Reshaping a nanobody against zeta toxin

The starting design is a nanobody whose CDR2 loop lies across a largely hydrophobic patch of helix and strand on bacterial zeta toxin, flanked by CDR1 and CDR3. All structures and binding effects here are computed predictions, with no experiment behind them.

The target: MDGEFIRLEAKRYARSNRKNYVKKFILDESISENPIAIFMGGSPGAGKTETSKGFIDHSLRSGVVISRIDPDEIRNTLPGYTGDNSSLFQHASSLAASNLILHCIKHKNNFLFDSTLSNYESIRNDILKCIDNGFSLVIIYVHQDPIMSYKFTKERRELDRRHITKEVFINSLFKSLESVKKLHVEFNSNISFFVIHKDILKDSAKPYFGFDKIDRYIRIEYSKDELRKVLD

The starting nanobody, numbered sequentially rather than by an antibody scheme: EVQLVESGGGLVQPGGSLRLSCVGSGRISGTYIMGWYRQAPGQEPEFLARIGFVALIDYADSVKGRFTISRDLAKSTVYLQMDYLKPEDTAVYYCNAYNQATGEEAWGQGTQVTVSS

Here is the predicted structure of the unmutated complex.
Amino acid sequence: MDGEFIRLEAKRYARSNRKNYVKKFILDESISENPIAIFMGGSPGAGKTETSKGFIDHSLRSGVVISRIDPDEIRNTLPGYTGDNSSLFQHASSLAASNLILHCIKHKNNFLFDSTLSNYESIRNDILKCIDNGFSLVIIYVHQDPIMSYKFTKERRELDRRHITKEVFINSLFKSLESVKKLHVEFNSNISFFVIHKDILKDSAKPYFGFDKIDRYIRIEYSKDELRKVLD
Amino acid sequence: EVQLVESGGGLVQPGGSLRLSCVGSGRISGTYIMGWYRQAPGQEPEFLARIGFVALIDYADSVKGRFTISRDLAKSTVYLQMDYLKPEDTAVYYCNAYNQATGEEAWGQGTQVTVSS
Repeated sequence: MDGEFIRLEAKRYARSNRKNYVKKFILDESISENPIAIFMGGSPGAGKTETSKGFIDHSLRSGVVISRIDPDEIRNTLPGYTGDNSSLFQHASSLAASNLILHCIKHKNNFLFDSTLSNYESIRNDILKCIDNGFSLVIIYVHQDPIMSYKFTKERRELDRRHITKEVFINSLFKSLESVKKLHVEFNSNISFFVIHKDILKDSAKPYFGFDKIDRYIRIEYSKDELRKVLD
Repeated sequence: EVQLVESGGGLVQPGGSLRLSCVGSGRISGTYIMGWYRQAPGQEPEFLARIGFVALIDYADSVKGRFTISRDLAKSTVYLQMDYLKPEDTAVYYCNAYNQATGEEAWGQGTQVTVSS
């Protein structure tokens, strides 16, 4: 009961504060005659946030401003969020992120959406709107060894104020990969696909262009049952 | 249609440096993969480097550590910085633009690089 009240109030706050979120997260300088939409993908803990911030910084030095939309940063602004109750705020943060994406599409802002791509239908609908509005489209999938990714989610738990269970991690990992493969099949003529293969042991991040030879690099080498056994 | 014009080639001594530029005469969005290739007489074309978006970079092993690709999206320009040049680097250098979504591909006319004492 208290959880349902908190969930509803978070959604109301997100709707009531649309203009404030635009002011907070959307840069007027990202408006472009040739707008670019970048959708990040990959499991929790794969390194998407660090990667996306690096791309935005590099893009700025190249003269292109990109607004970054991150549901986790939005969630941290929602009243009543403590970190331990993150599931109560997921719908509200998703709603606010969707409103920011729609704002960027309407006003032709360059934007990057920092997500796992685990919600195929929502992302597909956003992609269709981008196409209809003349956006150039990019998907960047960040691959990290799932065991290392899960360890990073656990190690960052206190700092990120987000708890992810083993089962939620495994489901998100597989749904993210399924979504990107489905989007590739459907939109290969409209979207540029990139894979960043991170190897923390080598301190490396190797890019792969397109999916022609990359399904072996983004294929999950473990079954769900194998992951349940090896993840702590 | 995208048209590409290379510049910056020339004669340089071994160990020297050159910076190649490739300017696109049209809209080169971040969805294009920009690249550099070279071809010496009687040889097959050789991939050197490519850049997707602004920071997705891939190098051939033969030039890694000596060559640096970069791009300026606002100027529709891609660069190849070449350091510690060797006589084996002597070739015609070509710029390439490839849109993997549409399959559109464009090549520049090439610029000669000659490394000789």

In CDR2, Phe53 meets target Ile36 and Ile38, Val54 and Ala55 lean on the helix around target His58, and Leu56 sits among hydrophobic side chains. CDR1 reaches target Asn34 and Ser136, and CDR3 lies by target Ser192. Each mutant is built on the working design, the best so far, and compared with it.

What does R27H do, given that binder Arg27 rests against target Asn34 and hydrogen-bonds to it? The change is predicted to be neutral and is not kept. Histidine holds the contact without the hydrogen bond, so that bond probably matters little.

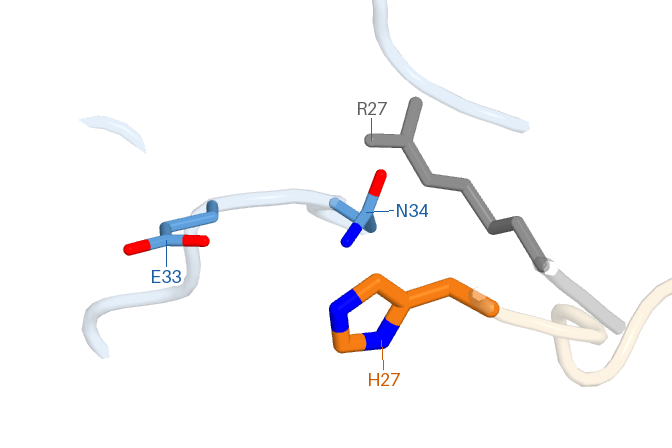
R27H beside target Glu33 and Asn34, with the old side chain gray, the new one orange and the target's residues blue. Dashes in these pictures mark polar contacts in a single prediction; a bond that most other predictions lack is treated as absent in the text.

What about G30R/A55M, where binder Gly30 grazes target Ile36 and Ala55 touches target Phe55 and His58? The pair is predicted to be beneficial and becomes the working design. Arg30 hydrogen-bonds to the backbone of target Asn34 and meets target Val64, while Met55 extends to target Gly54. Binder Thr31 trades target Ser192 for Ile36 and Val138. Longer side chains plausibly cover more surface, though either change could be responsible.

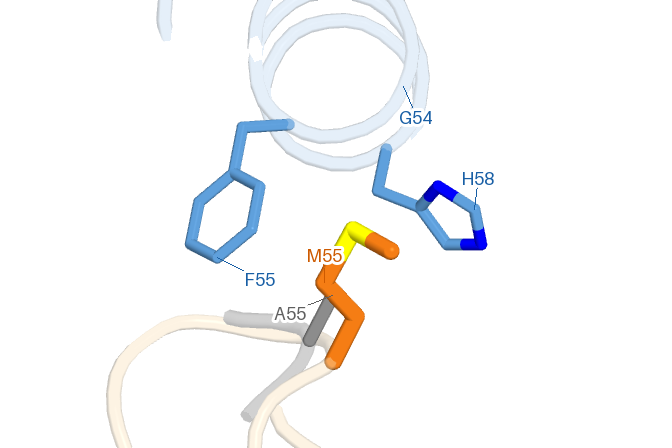
A55M with target Gly54, Phe55 and His58.

Binder Phe53 now touches target Ile36, Ile38 and Phe55, so how does F53L fare? It is predicted to be deleterious, and Phe53 stays. Leucine keeps target Phe55 but exchanges the isoleucines for Val138 and Phe194, and binder Thr31 and Leu56 lose contacts. With these neighbours, the ring seems to fill the space better.

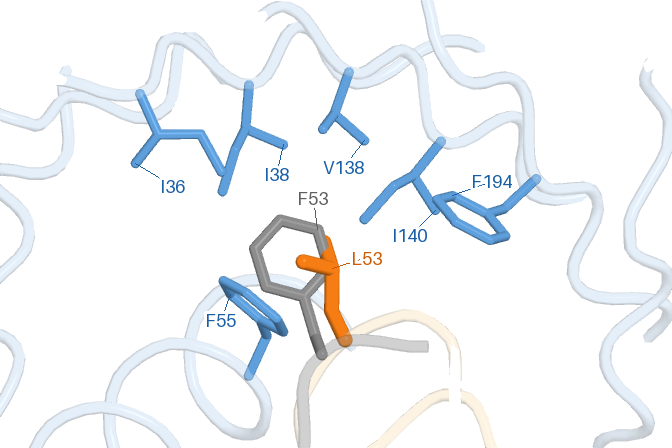
F53L among target Ile36, Ile38, Phe55, Val138, Ile140 and Phe194.

What happens with V54A, which trims the binder side chain lying on target His58? The prediction is strongly deleterious. No reliable binding arrangement emerges, hinting that valine's bulk helps seat CDR2 on the helix.

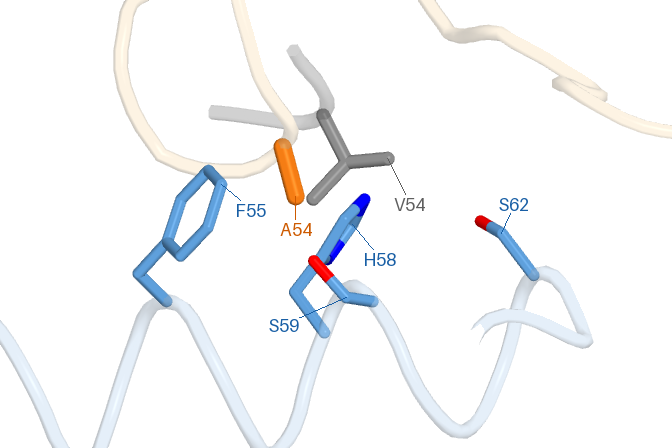
V54A near target Phe55, His58, Ser59 and Ser62.

How does M55I compare, when binder Met55 spans target Gly54, Phe55 and His58? This mutant is predicted to be deleterious and is dropped. Like the original alanine, isoleucine misses target Gly54, and some CDR1 and CDR3 contacts go too. A long, unbranched chain may follow the helix best.

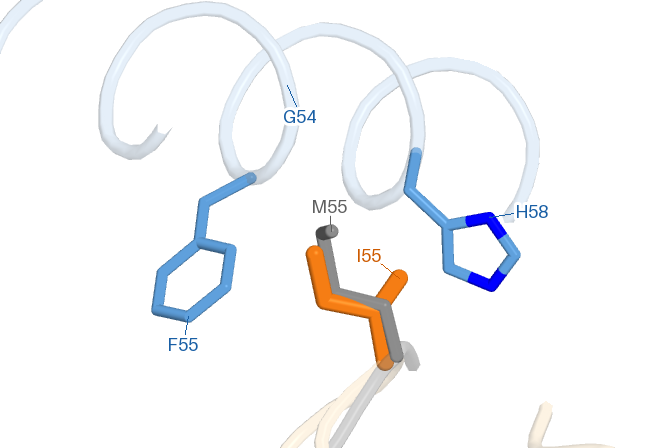
M55I against target Gly54, Phe55 and His58.

Binder Leu56 nestles among target Phe55, Phe194, Ile196, Pro207 and Phe209; what follows from L56P? A strongly deleterious effect is predicted, with no dependable placement of the nanobody. Proline is shorter and constrains the backbone, so it probably cannot fill this pocket.

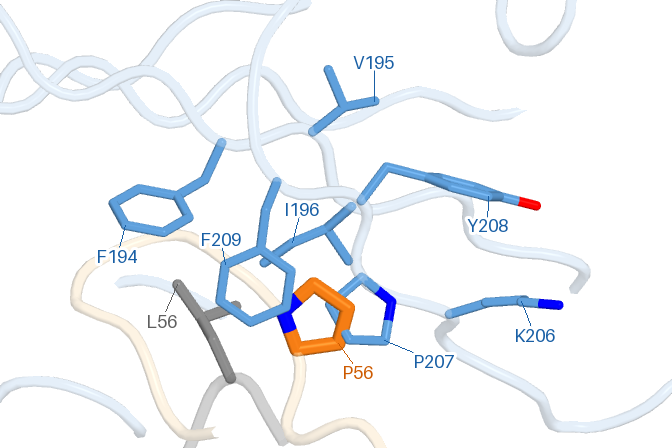
L56P laid onto the earlier design's pose, with target Phe194 to Ile196 and Lys206 to Phe209.

What of S29F/I57P/Q100N? Binder Ser29 hydrogen-bonds to target Ser136, Ile57 brushes target Pro207, and Gln100 touches target Ser192 and Phe193, bonding to the latter's backbone. Together the changes are predicted to be strongly deleterious, leaving the pose uncertain. Proline might distort CDR2, but no single change can be blamed.

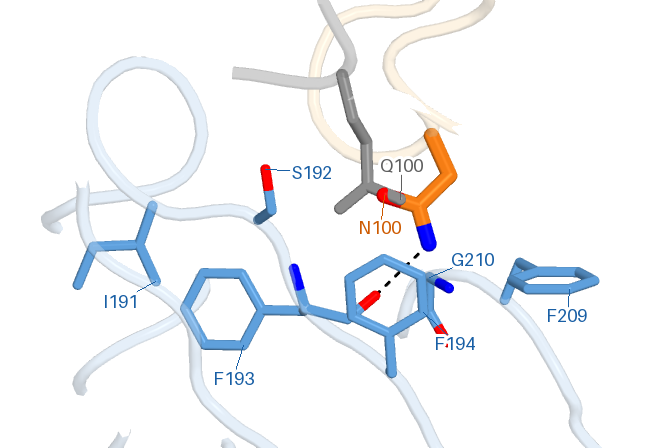
Q100N near target Ile191 to Phe194, Phe209 and Gly210.

What comes of T31V/I57E, with binder Thr31 on target Ile36, Ser136 and Val138, and Ile57 at the fringe of target Pro207? This pair is predicted to be strongly deleterious, and no trustworthy complex results. A charge beside the hydrophobic patch may be costly, though valine's part is unresolved.

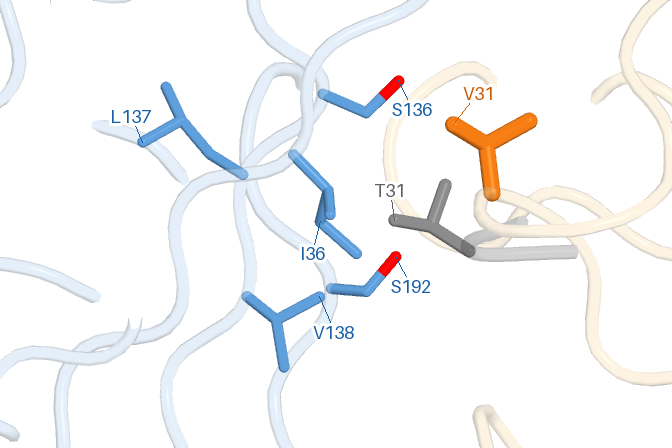
T31V laid onto the earlier design's pose, with target Ile36, Ser136, Leu137, Val138 and Ser192.

And T31I/F53L/Q100N? Binder Thr31 still touches target Ile36, Ser136 and Val138, Phe53 meets target Ile36, Ile38 and Phe55, and Gln100 lies on target Ser192 and Phe193. The trio is predicted to be strongly beneficial and becomes the working design. Ile31 covers target Ile36 and Ser136, and Leu53 meets target Phe55 and Val138. Asn100 keeps the hydrogen bond to the target Phe193 backbone and adds one to Ser192. Since F53L alone was unfavorable, the gain presumably comes from its companions or from their joint fit.

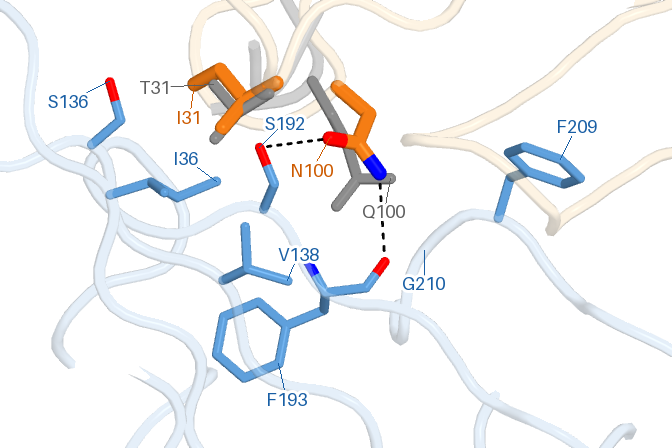
Q100N and T31I with target Ile36, Ser136, Val138, Ser192, Phe193, Phe209 and Gly210.

How does L56P behave in this background, where binder Leu56 fills the same pocket? Again the prediction is strongly deleterious. The nanobody shifts, and proline retains only target Phe55. New hydrogen bonds to target Asn110 and His58 apparently cannot make up for the vacated pocket.

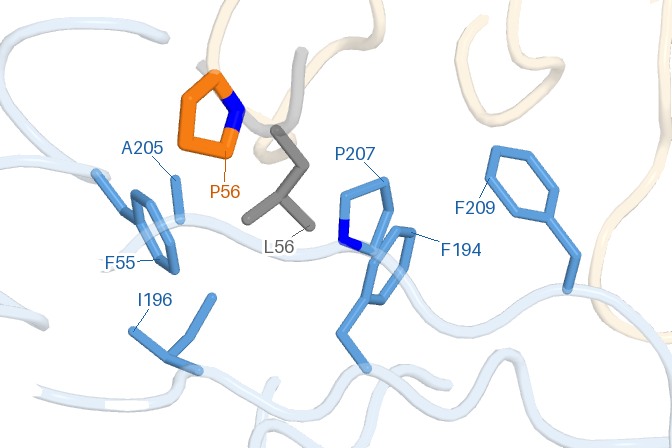
L56P with target Phe55, Phe194, Ile196, Ala205, Pro207 and Phe209.

What about S29G/R50D, where binder Ser29 now only skims target Ser136 and Arg50 lies on target Phe209? The mutant is predicted to be strongly deleterious. The nanobody docks differently, with Asp50 in a salt bridge to target Lys11 and Gly29 making no lasting contact. Aspartate probably suits an aromatic face less well than arginine, although glycine may also loosen CDR1.

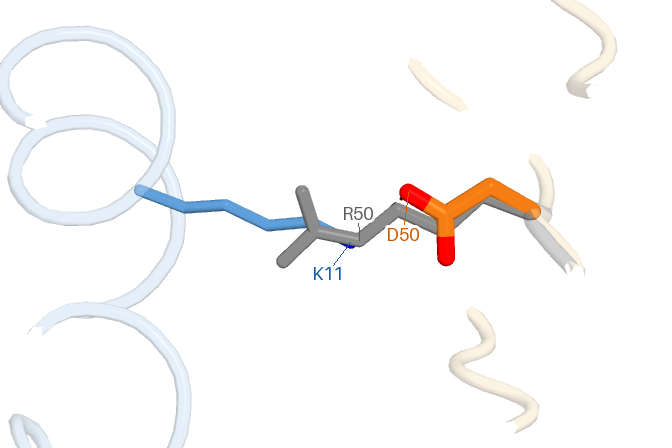
R50D and target Lys11, with the old binder laid onto the new pose.

Does Y98F matter, when binder Tyr98 has no persistent contact with the target? It is predicted to be neutral, and tyrosine stays. Phenylalanine also sits clear of the target, so the hydroxyl seems unimportant to the interface.

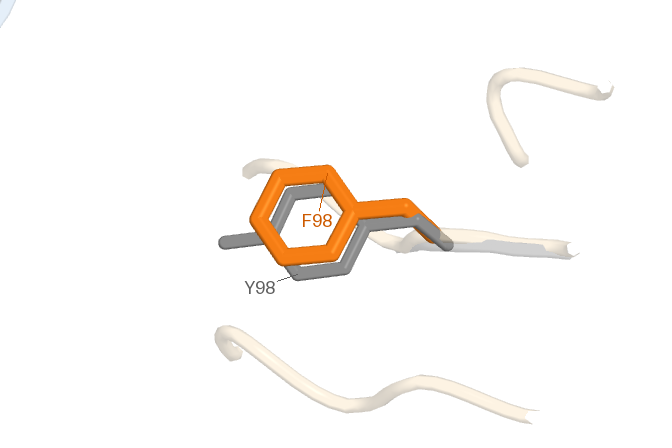
Y98F, with no target residue close enough to draw.

Where does I31T/T102N lead, with binder Ile31 on target Ile36 and Ser136, and Thr102 just reaching target Ser189? A strongly deleterious result is predicted. Thr31 gains target Val138 and a backbone hydrogen bond with Ser192 but misses Ile36, and CDR2 loses contacts. Asn102 remains peripheral, which points toward the loss of isoleucine without proving it.

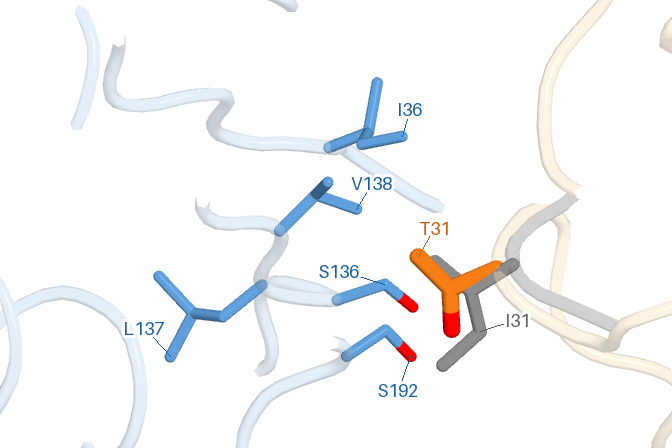
I31T with target Ile36, Ser136, Leu137, Val138 and Ser192.

How about S29P/G52L/M55S? Binder Ser29 skims target Ser136, Gly52 grazes target Phe194 and Phe209, and Met55 spans target Gly54, Phe55 and His58. The combination is predicted to be strongly deleterious. Leu52 meets target Phe194, but Ser55 falls short of target Gly54, Pro29 makes no stable contact, and Ile31 leaves target Ile36. Lost helix coverage or a stiffened CDR1 could be the cause.

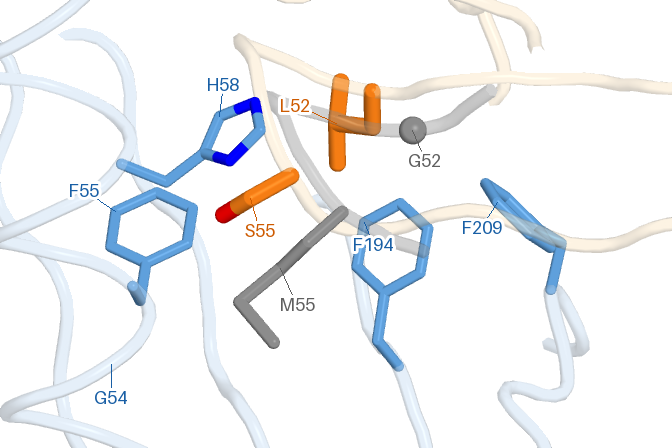
M55S and G52L with target Gly54, Phe55, His58, Phe194 and Phe209.

What does G52F do by itself, at that slight contact between binder Gly52 and target Phe194 and Phe209? It is predicted to be beneficial and is carried forward. The ring settles on target Val138 and Phe194, taking over the Val138 contact from binder Leu53, while Arg30 gains target Ile36. It likely fills hydrophobic space that glycine left open.

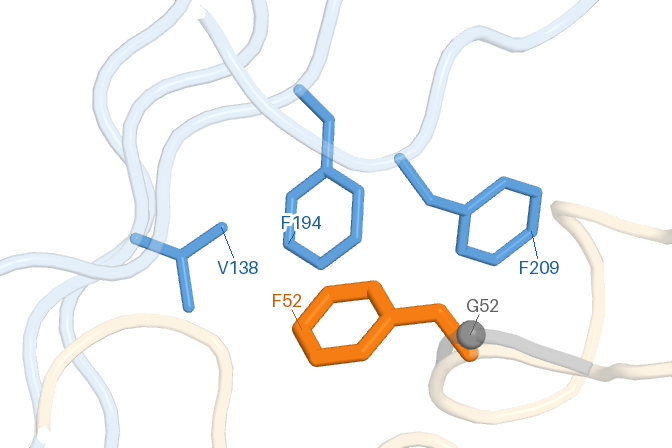
G52F with target Val138, Phe194 and Phe209.

The best design overall carries G30R/T31I/G52F/F53L/A55M/Q100N. Its predicted binding is far better than the start's, and its interface is modelled with confidence.

Its sequence: EVQLVESGGGLVQPGGSLRLSCVGSGRISRIYIMGWYRQAPGQEPEFLARIFLVMLIDYADSVKGRFTISRDLAKSTVYLQMDYLKPEDTAVYYCNAYNNATGEEAWGQGTQVTVSS

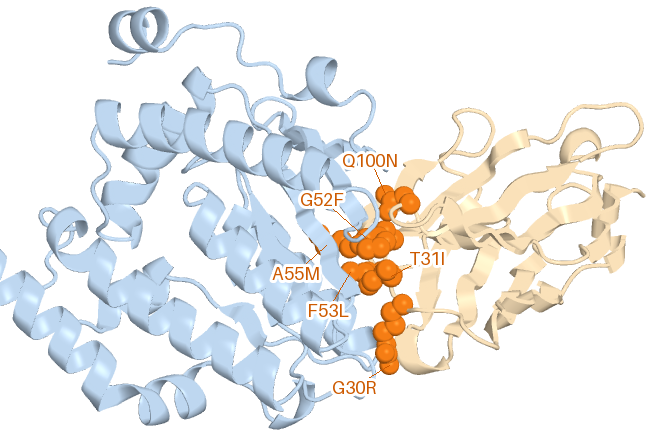
The whole final complex, target pale blue and binder pale orange, with side chains that differ from the start as orange spheres.

So what does this target want? The predictions favor a hydrophobic CDR2: leucine at binder position 56 for the pocket around target Phe194 and Ile196, an aromatic ring at 52 over target Val138 and Phe194, and valine at 54 and a long methionine at 55 along the helix. Leucine at 53 is supported only alongside Ile31 and Asn100. Around this core, with less certainty about each residue's share, they favor Arg30 and Ile31 on target Ile36, Ile33 and Arg50 on target Phe209, and a short amide at 100 bonding to target Ser192 and the Phe193 backbone. They disfavor proline at 56, alanine at 54 and isoleucine at 55. Acidic residues at 50 or 57, prolines at 29 or 57 and serine at 55 are also suspect, though each appeared only with other changes.